The target is the HepT-like domain-containing protein from Deltaproteobacteria bacterium.

Target sequence: MAVSTLIPLLIRRECLELDRLVDLCINRYHRRDDFARQGEEDILSDSLAMCIHSFYTGIERIFKAIIREVDGVTSSGPEWHRNLLSAMSVECPGVRPAVISEDTFRSLDDYRAFRHLFRNIYTYRIEPKRIFELIDVLVGTWEMTKRDLEKFLVFLERVE

Starting minibinder sequence: MAESHAEKALELFAEGKAFSEEFLREFSKLKAELKELKKSDDPEDQKLFETDMEILQYILERI

Here is the predicted structure of the unmutated complex.
């Protein structure tokens, strides 16, 4: 199918952008003492929160593309978005294997949950501890997710 | 006249500079402005709050 042949390219492109985003986030985190010396700790916290949020929304773009182009699900109601992450952790019989492992699902779910905090960033101060906890596991979570996506790409290319 | 922090943040975002230090500083000032506008009983400040919130939400949904 012509549409399904574009999905591997989209996934690979998004993974490159996510590599860059994760690198940016970690490098900025390593400069945290510079921000503190300038009295700019809140600017750093906002930057890291933006990175954490953008990390998950980038992964979500990949998952939405798979739902639409591999599973063939059209946007036909408000409920289909609620379980996107969990849908990627289970096989779609006759169509595709699970896109991510259960362990990857659990790691990404912490980032999905952060999305609600980020939307209210102007009203509620996000505790720096919560941000740093997500930064501490970001590289590992991304490596695990990327490894699962690479296995899924092998599946997609074999069914060609 | 002078651009608001919301307008400056949106311009930088549209230029692909969402993670630049300039954007981050304008975004921080936008947040501070929104907190002050939310406290105000002035109807003009309430209108500005709503406008600035729309810009913030546009950015947050796309960042």
């Amino acid at each position: 199918m012509a549409v399904s042949t574009l999905i591997p390219l989209l996934i690979r492109r998004e993974c490159l952008e996510l590599d860059r985003l994760v690198d940016l986030c970690i490098n900025r985190y390593h400069r945290r003492d510079d921000f503190a010396r300038q009295g700019e700790e809140d600017i750093l916290s906002d930057s890291l929160a933006m990175c954490i949020h953008s990390f998950y929304t980038g992964i979500e773009r990949i998952f939405k593309a798979i739902i639409r182009e591999v599973d063939g699900v059209t946007s036909s109601g408000p409920e289909w978005h609620r379980n996107l992450l969990s849908a990627m952790s289970v096989e779609c019989p006759g169509v595709r294997p699970a896109v991510i492992s259960e362990d990857t699902f659990r790691s990404l779910d912490d980032y999905r949950a952060f999305r609600h905090l980020f939307r209210n960033i102007y009203t509620y101060r996000i505790e720096p501890k919560r941000i740093f906890e997500l930064i501490d596991v970001l590289v590992g979570t991304w490596e695990m997710t990327k490894r699962d996506l690479e296995k899924f790409l092998v599946f997609l290319e074999r069914v060609e | 006249m002078a651009e608001s922090h919301a307008e400056k943040a949106l311009e930088l975002f549209a230029e692909g500079k969402a993670f630049s230090e300039e954007f981050l500083r304008e975004f921080s000032k936008l947040k501070a402005e929104l907190k002050e506008l939310k406290k105000s009983d002035d109807p003009e400040d309430q209108k500005l709050f709503e406008t600035d919130m729309e810009i913030l939400q546009y950015i947050l949904e796309r960042i």

Nothing here is measured in a laboratory: all structures are computed, and each effect is judged from the predicted interface.

## Mutant 1: Glu21Trp + Leu24Trp + Met53Tyr

Large aromatic side chains replace Glu21 and Leu24 in the binder's helix 2 and Met53 in helix 3. The original residues have no assignable contacts, because the starting binder cannot be placed reliably on the target. The predicted effect is negative, and the starting design remains the parent sequence. The mutant's placement is also uncertain, so no contact explains the decline.

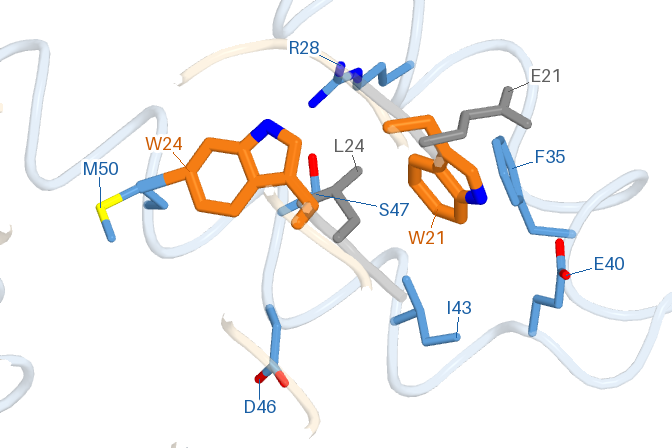
Leu24Trp and Glu21Trp near target Arg28, Glu40, Ile43 and Met50, with old side chains in gray, new ones in orange and target residues in blue. Dashes in these pictures mark polar contacts in a single prediction; the text counts only contacts that most of the models share.

## Mutant 2: Leu24Ile + Ile63Val

Leu24 in helix 2 becomes its β-branched isomer, and the C-terminal Ile63 is shortened by one carbon. Neither has known partners in the parent sequence. The pair is predicted to be beneficial and is carried forward. The binder now adopts a defined position, with Ile24 against target Ile43, Ser47 and Met50, and Val63 also against Met50. A better fit to this largely nonpolar patch is plausible, although the two contributions cannot be separated.

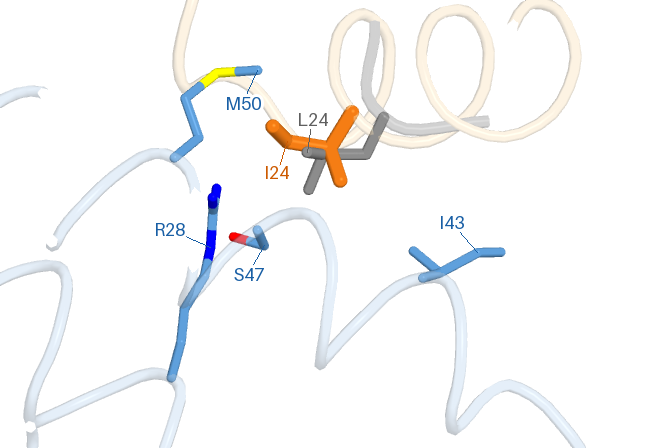
Leu24Ile beside target Arg28, Ile43, Ser47 and Met50.

## Mutant 3: Phe27Tyr

This replacement adds a hydroxyl to Phe27, a helix 2 residue resting on target Met50 and Ile121. It is predicted to be neutral and is not retained. Tyr27 keeps Met50 and trades Ile121 for Asp46. Binder Met53 shifts from target Tyr122 to Ile121, and binder Lys31 loses both. The preserved aromatic ring probably accounts for the tolerance.

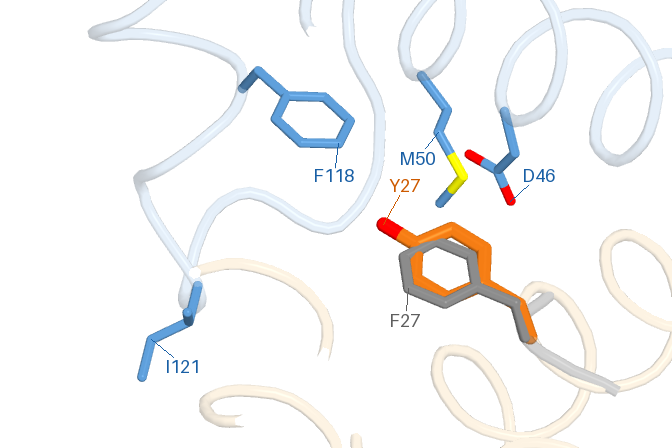
Phe27Tyr with target Asp46, Met50, Phe118 and Ile121.

## Mutant 4: Phe19Asn

Phe19, in the loop before helix 2, covers target Leu21, Met50, Cys51 and Ser54 and makes a backbone hydrogen bond to target Arg28. With asparagine here, predicted affinity is about the same, and the parent sequence stands. Asn19 gives up the packing but keeps the backbone bond and adds a hydrogen bond to Ser54. The ring appears dispensable, perhaps because the main chain provides the more useful interaction.

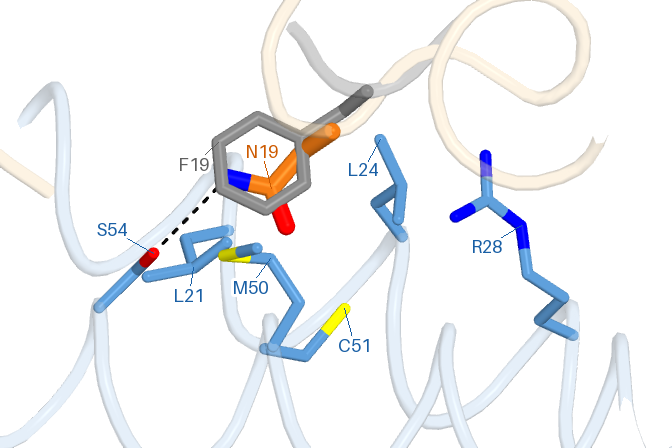
Phe19Asn among target Leu21, Leu24, Arg28, Met50, Cys51 and Ser54.

## Mutant 5: Lys35Ile

Lys35 lies further along helix 2, where it only grazes target Tyr122. The isoleucine mutant scores above the parent sequence and takes its place. Ile35 packs against target Thr123, while binder Lys31 loses contact with Tyr122. This edge of the site may prefer a compact, uncharged side chain to a long cation, particularly with target Arg125 nearby.

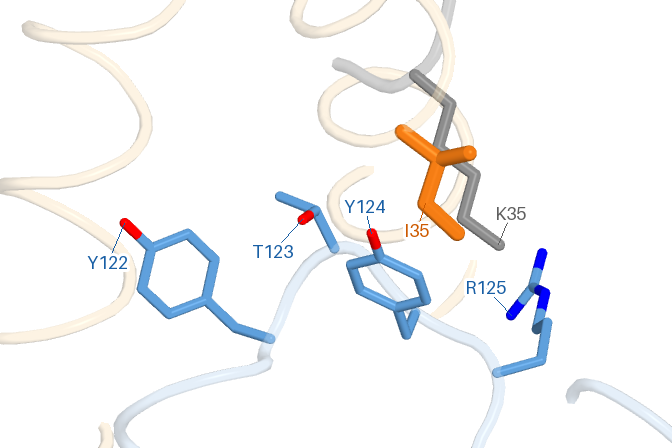
Lys35Ile next to target Tyr122, Thr123, Tyr124 and Arg125.

## Mutant 6: Ile24Phe

In the current parent sequence, binder Ile24 sits against target Arg28, Ile43 and Ser47. Exchanging it for phenylalanine is predicted to be deleterious, so isoleucine stays. The ring touches Ser47 and Met50 but loses Arg28 and Ile43. Binder Leu60 gains Met50, while the backbone hydrogen bond from binder Val63 to target Ser54 disappears. A bulky, flat side chain seems to fit this spot less well and may displace the binder's C terminus.

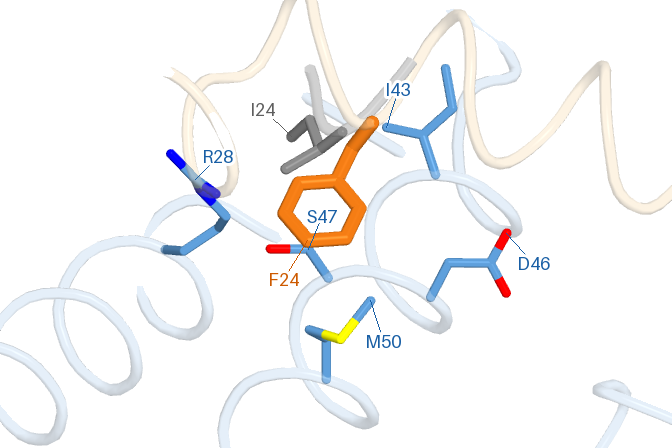
Ile24Phe with target Arg28, Ile43, Asp46, Ser47 and Met50.

## Mutant 7: Glu36Lys

The charge is reversed at Glu36, a helix 2 residue with no persistent partner on the target. The mutant scores level with the parent sequence and is set aside. Lys36 likewise stays clear of the target, which probably explains why its charge matters so little.

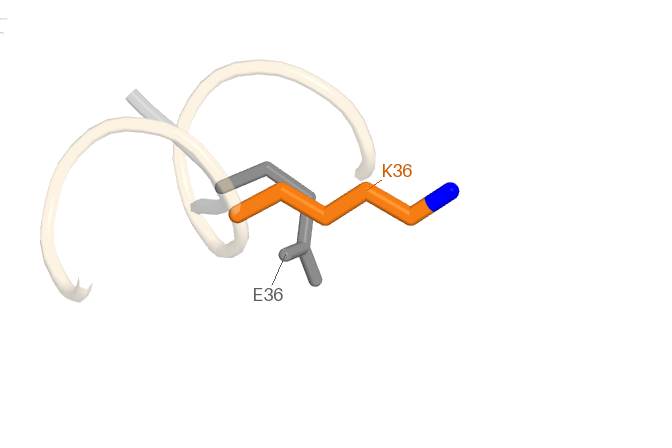
Glu36Lys, with no target residue close enough to be drawn.

## Mutant 8: Phe27Glu

A carboxylate replaces the ring of binder Phe27, which leans on target Met50. The predicted effect is strongly negative, and Phe27 is kept. The binder no longer has a reliable position on the target. Glutamate presumably removes nonpolar packing and brings a negative charge close to target Asp46. Given the tolerance of tyrosine, this points to a need for a large, uncharged side chain.

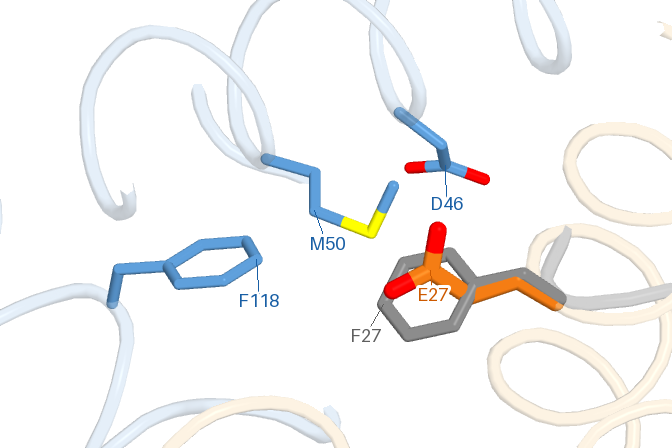
Phe27Glu, with the mutant laid onto the earlier design's pose, near target Asp46, Met50 and Phe118.

## Mutant 9: Ile35Gln + Lys38Ser

Two helix 2 residues become polar and uncharged: Ile35, which packs against target Thr123, and Lys38, which just brushes it. Together the replacements are predicted to be neutral, and neither is adopted. Gln35 lies against target Tyr122, Ser38 has no lasting contact, and Val63 loses its backbone bond to target Ser54. Unless opposing effects cancel, the earlier gain at position 35 may owe more to removing lysine than to adding a hydrophobic group.

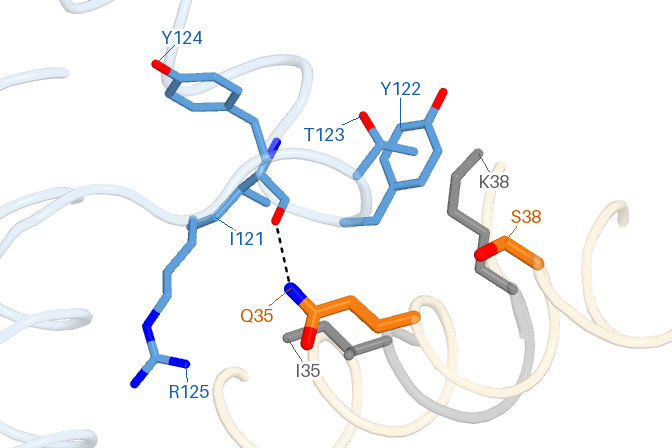
Ile35Gln and Lys38Ser beside target Ile121, Tyr122, Thr123 and Arg125.

## Mutant 10: Ile24Thr + Leu56Ile

Binder Ile24, in contact with target Arg28, Ile43 and Ser47, becomes smaller and more polar. Leu56 in helix 3, which rests on target Tyr122, becomes β-branched. Predicted affinity is lower, leaving the parent sequence unchanged. Thr24 keeps Ile43 and Ser47 and hydrogen-bonds to Arg28, and Ile56 keeps Tyr122. Binder Lys31 and Leu60 gain packing, but the bond from Val63 to target Ser54 is lost. Reduced nonpolar bulk at position 24 may contribute, though either replacement could be responsible.

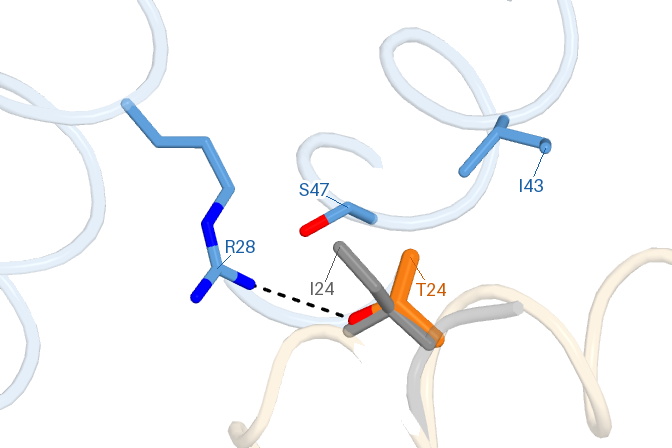
Ile24Thr with target Arg28, Ile43 and Ser47.

## Mutant 11: Lys38Asn + Gln57Asp + Glu61Asp

All three original residues make only marginal contacts: Lys38 in helix 2 with target Thr123, and Gln57 and Glu61 in helix 3 with target Tyr122 and Arg119, respectively. The predicted effect is positive, and this mutant becomes the parent sequence.

Asp57 and Asp61 both form salt bridges with Arg119, and Asn38 packs against Tyr122. Binder Leu60 picks up target Met50 and Arg119, and Ile24 gains Asp46, while Ser28 leaves Ile43. Two short carboxylates one helical turn apart are well placed to share an arginine. That is a likely source of the gain, but no replacement is tested alone.

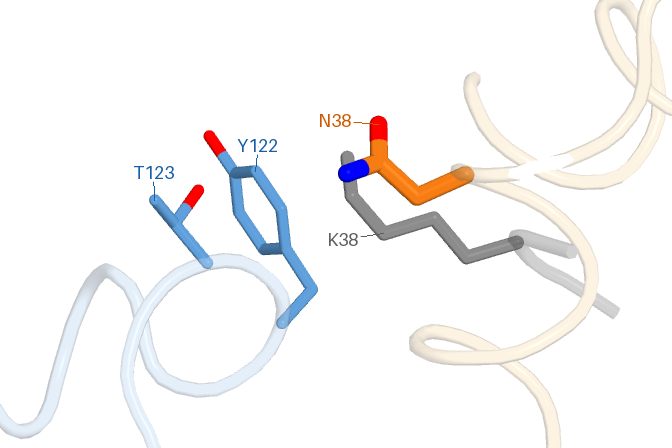
Lys38Asn next to target Tyr122 and Thr123.

## Mutant 12: Arg25Val + Ile35Phe + Asp57Ala

In helix 2, Arg25 pairs with target Glu40 and touches Ile43, and Ile35 now rests on target Tyr122. In helix 3, Asp57 pairs with target Arg119. With nonpolar replacements at all three, the mutant scores far below the parent sequence and is discarded. The binder docks differently: Val25 has no stable partner, Ala57 scarcely reaches target Met50, and Phe35 lies on Tyr122 and Thr123. Losing two salt bridges probably removes restraints on orientation, although the bulkier Phe35 may also contribute.

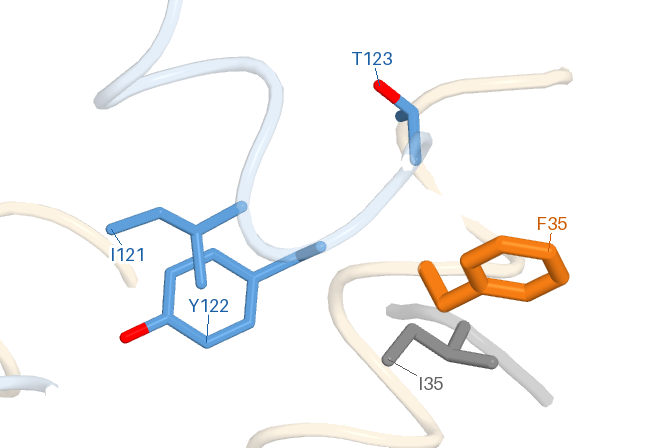
Ile35Phe near target Ile121, Tyr122 and Thr123.

## Mutant 13: Ala9Met

Ala9 in helix 1, which has no regular contact with the target, is lengthened to methionine. The replacement is predicted to be beneficial and joins the parent sequence. Met9 makes only glancing contact with target Met50. Binder Asp57 gains a backbone hydrogen bond to target Arg119, while Leu60 loses one to His53. These small changes do not clearly explain the gain, which may be indirect.

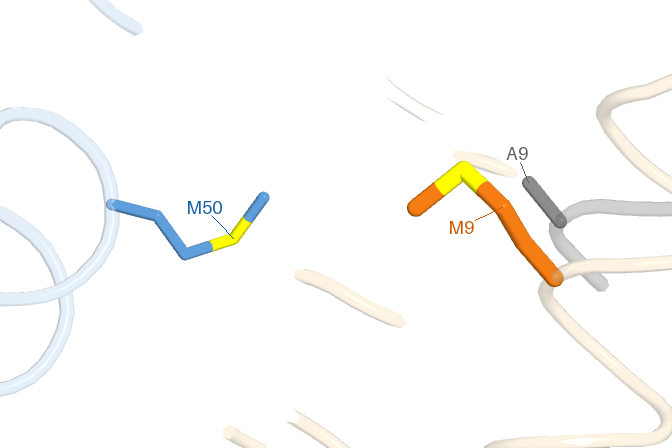
Ala9Met and target Met50.

## Mutant 14: Phe19Arg

The binder's loop residue Phe19 now contacts target Leu21, Leu24, Met50, Cys51 and Ser54, with its backbone still bonded to Arg28. Arginine leaves predicted affinity essentially unchanged and is not carried forward. Arg19 retains both leucines and the backbone bond. Elsewhere, Leu60 regains its backbone bond to target His53, while those of Asp57 and Val63 are lost. As with asparagine, the side chain seems to matter little while the main-chain interaction survives.

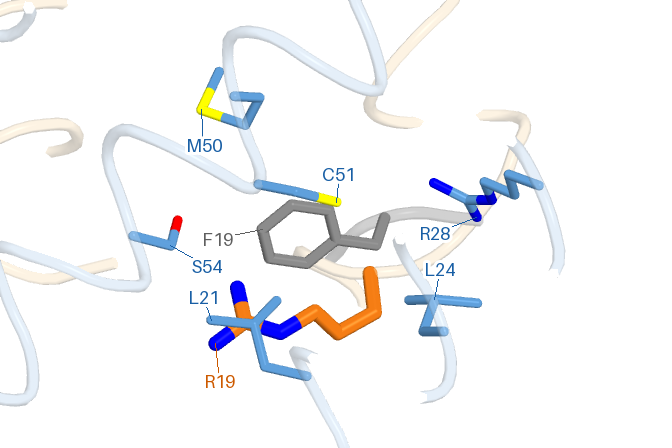
Phe19Arg among target Leu21, Leu24, Arg28, Met50, Cys51 and Ser54.

## Mutant 15: Ser20Ala + Ile24Met

Loop residue Ser20 lightly touches target Arg28, and binder Ile24 packs against target Asp46 and Ser47. Replacing both is predicted to be deleterious, and the parent sequence is retained. Ala20 has no consistent contact, whereas Met24 reaches target Arg28, Phe35, Ile43 and Ser47. Binder Arg25 and Lys31 gain packing, but Asp57 loses its backbone bond to target Arg119. Wider contact thus brings no net benefit. Flexible methionine may seat helix 2 less precisely, or the serine hydroxyl may be missed.

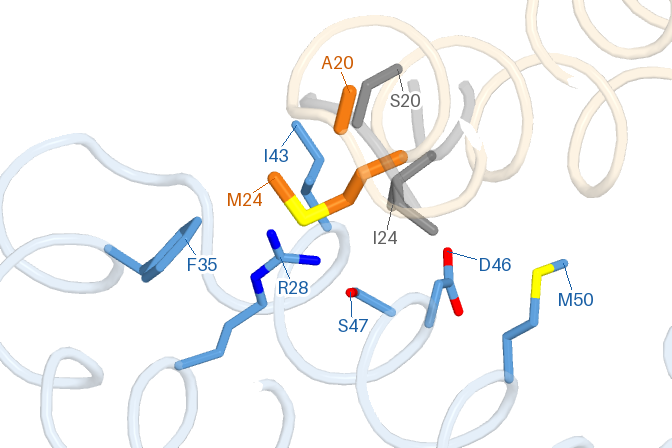
Ile24Met and Ser20Ala with target Arg28, Phe35, Ile43, Asp46 and Ser47.

## Mutant 16: Ile24Val + Ser28Ala + Phe49Tyr

In helix 2, Ile24 contacts target Asp46 and Ser47, and Ser28 hydrogen-bonds to Asp46. Phe49 in helix 3 packs against target Tyr122. Predicted affinity is much lower for the triple mutant, which is not kept. Val24 holds only Ser47, Ala28 cannot make the side-chain hydrogen bond, and Tyr49 hardly meets Tyr122. Asp57 also loses its backbone bond to target Arg119. The drop probably reflects simultaneous weakening around Asp46 and Tyr122, and cannot be assigned to a single replacement.

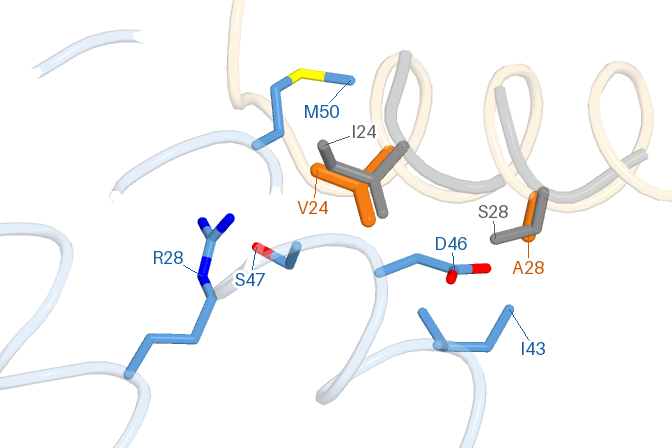
Ile24Val and Ser28Ala near target Ile43, Asp46, Ser47 and Met50.

## Overall best design and target preferences

The best design is mutant 13, which carries Ala9Met + Leu24Ile + Lys35Ile + Lys38Asn + Gln57Asp + Glu61Asp + Ile63Val. It scores far above the starting design and has a confidently predicted interface.

Final sequence: MAESHAEKMLELFAEGKAFSEEFIREFSKLKAELIELNKSDDPEDQKLFETDMEILDYILDRV

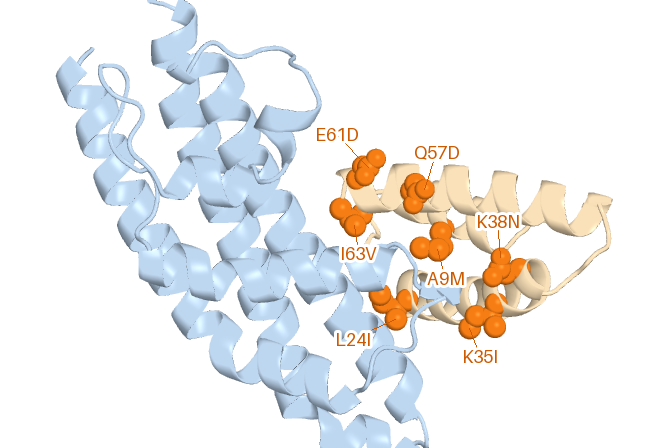
The whole final complex, with the target in pale blue, the binder in pale orange and side chains that differ from the start as orange spheres.

The predictions favor a nonpolar center around target Met50, supplied by binder Phe23, Phe27 and Leu60, with the last two also reaching target Phe118. An aromatic ring suits position 27, and isoleucine does best among the residues tried at 24. Target Tyr122 is covered by binder Ile35, Asn38, Phe49 and Met53, with an uncharged side chain preferred at 35. Methionine is favored over alanine at 9.

Around this center, the favored designs match the target's charges: binder Arg25 with Glu40, Ser28 and Lys31 with Asp46, and Asp57 and Asp61 with Arg119. Support for these pairings comes from the modelled structures and combined replacements. The backbones of binder residues 19 and 63 bond to target Arg28 and Ser54, and the side chains at 19 and 36 tolerate the changes tried. Binder Glu21 remains near the like-charged target Glu40, and is never tested alone.

The predictions argue against an acid at 27, a bulky ring at 24, and combinations that strip away the salt bridges to Glu40 and Arg119 or loosen the contacts with Asp46 and Tyr122.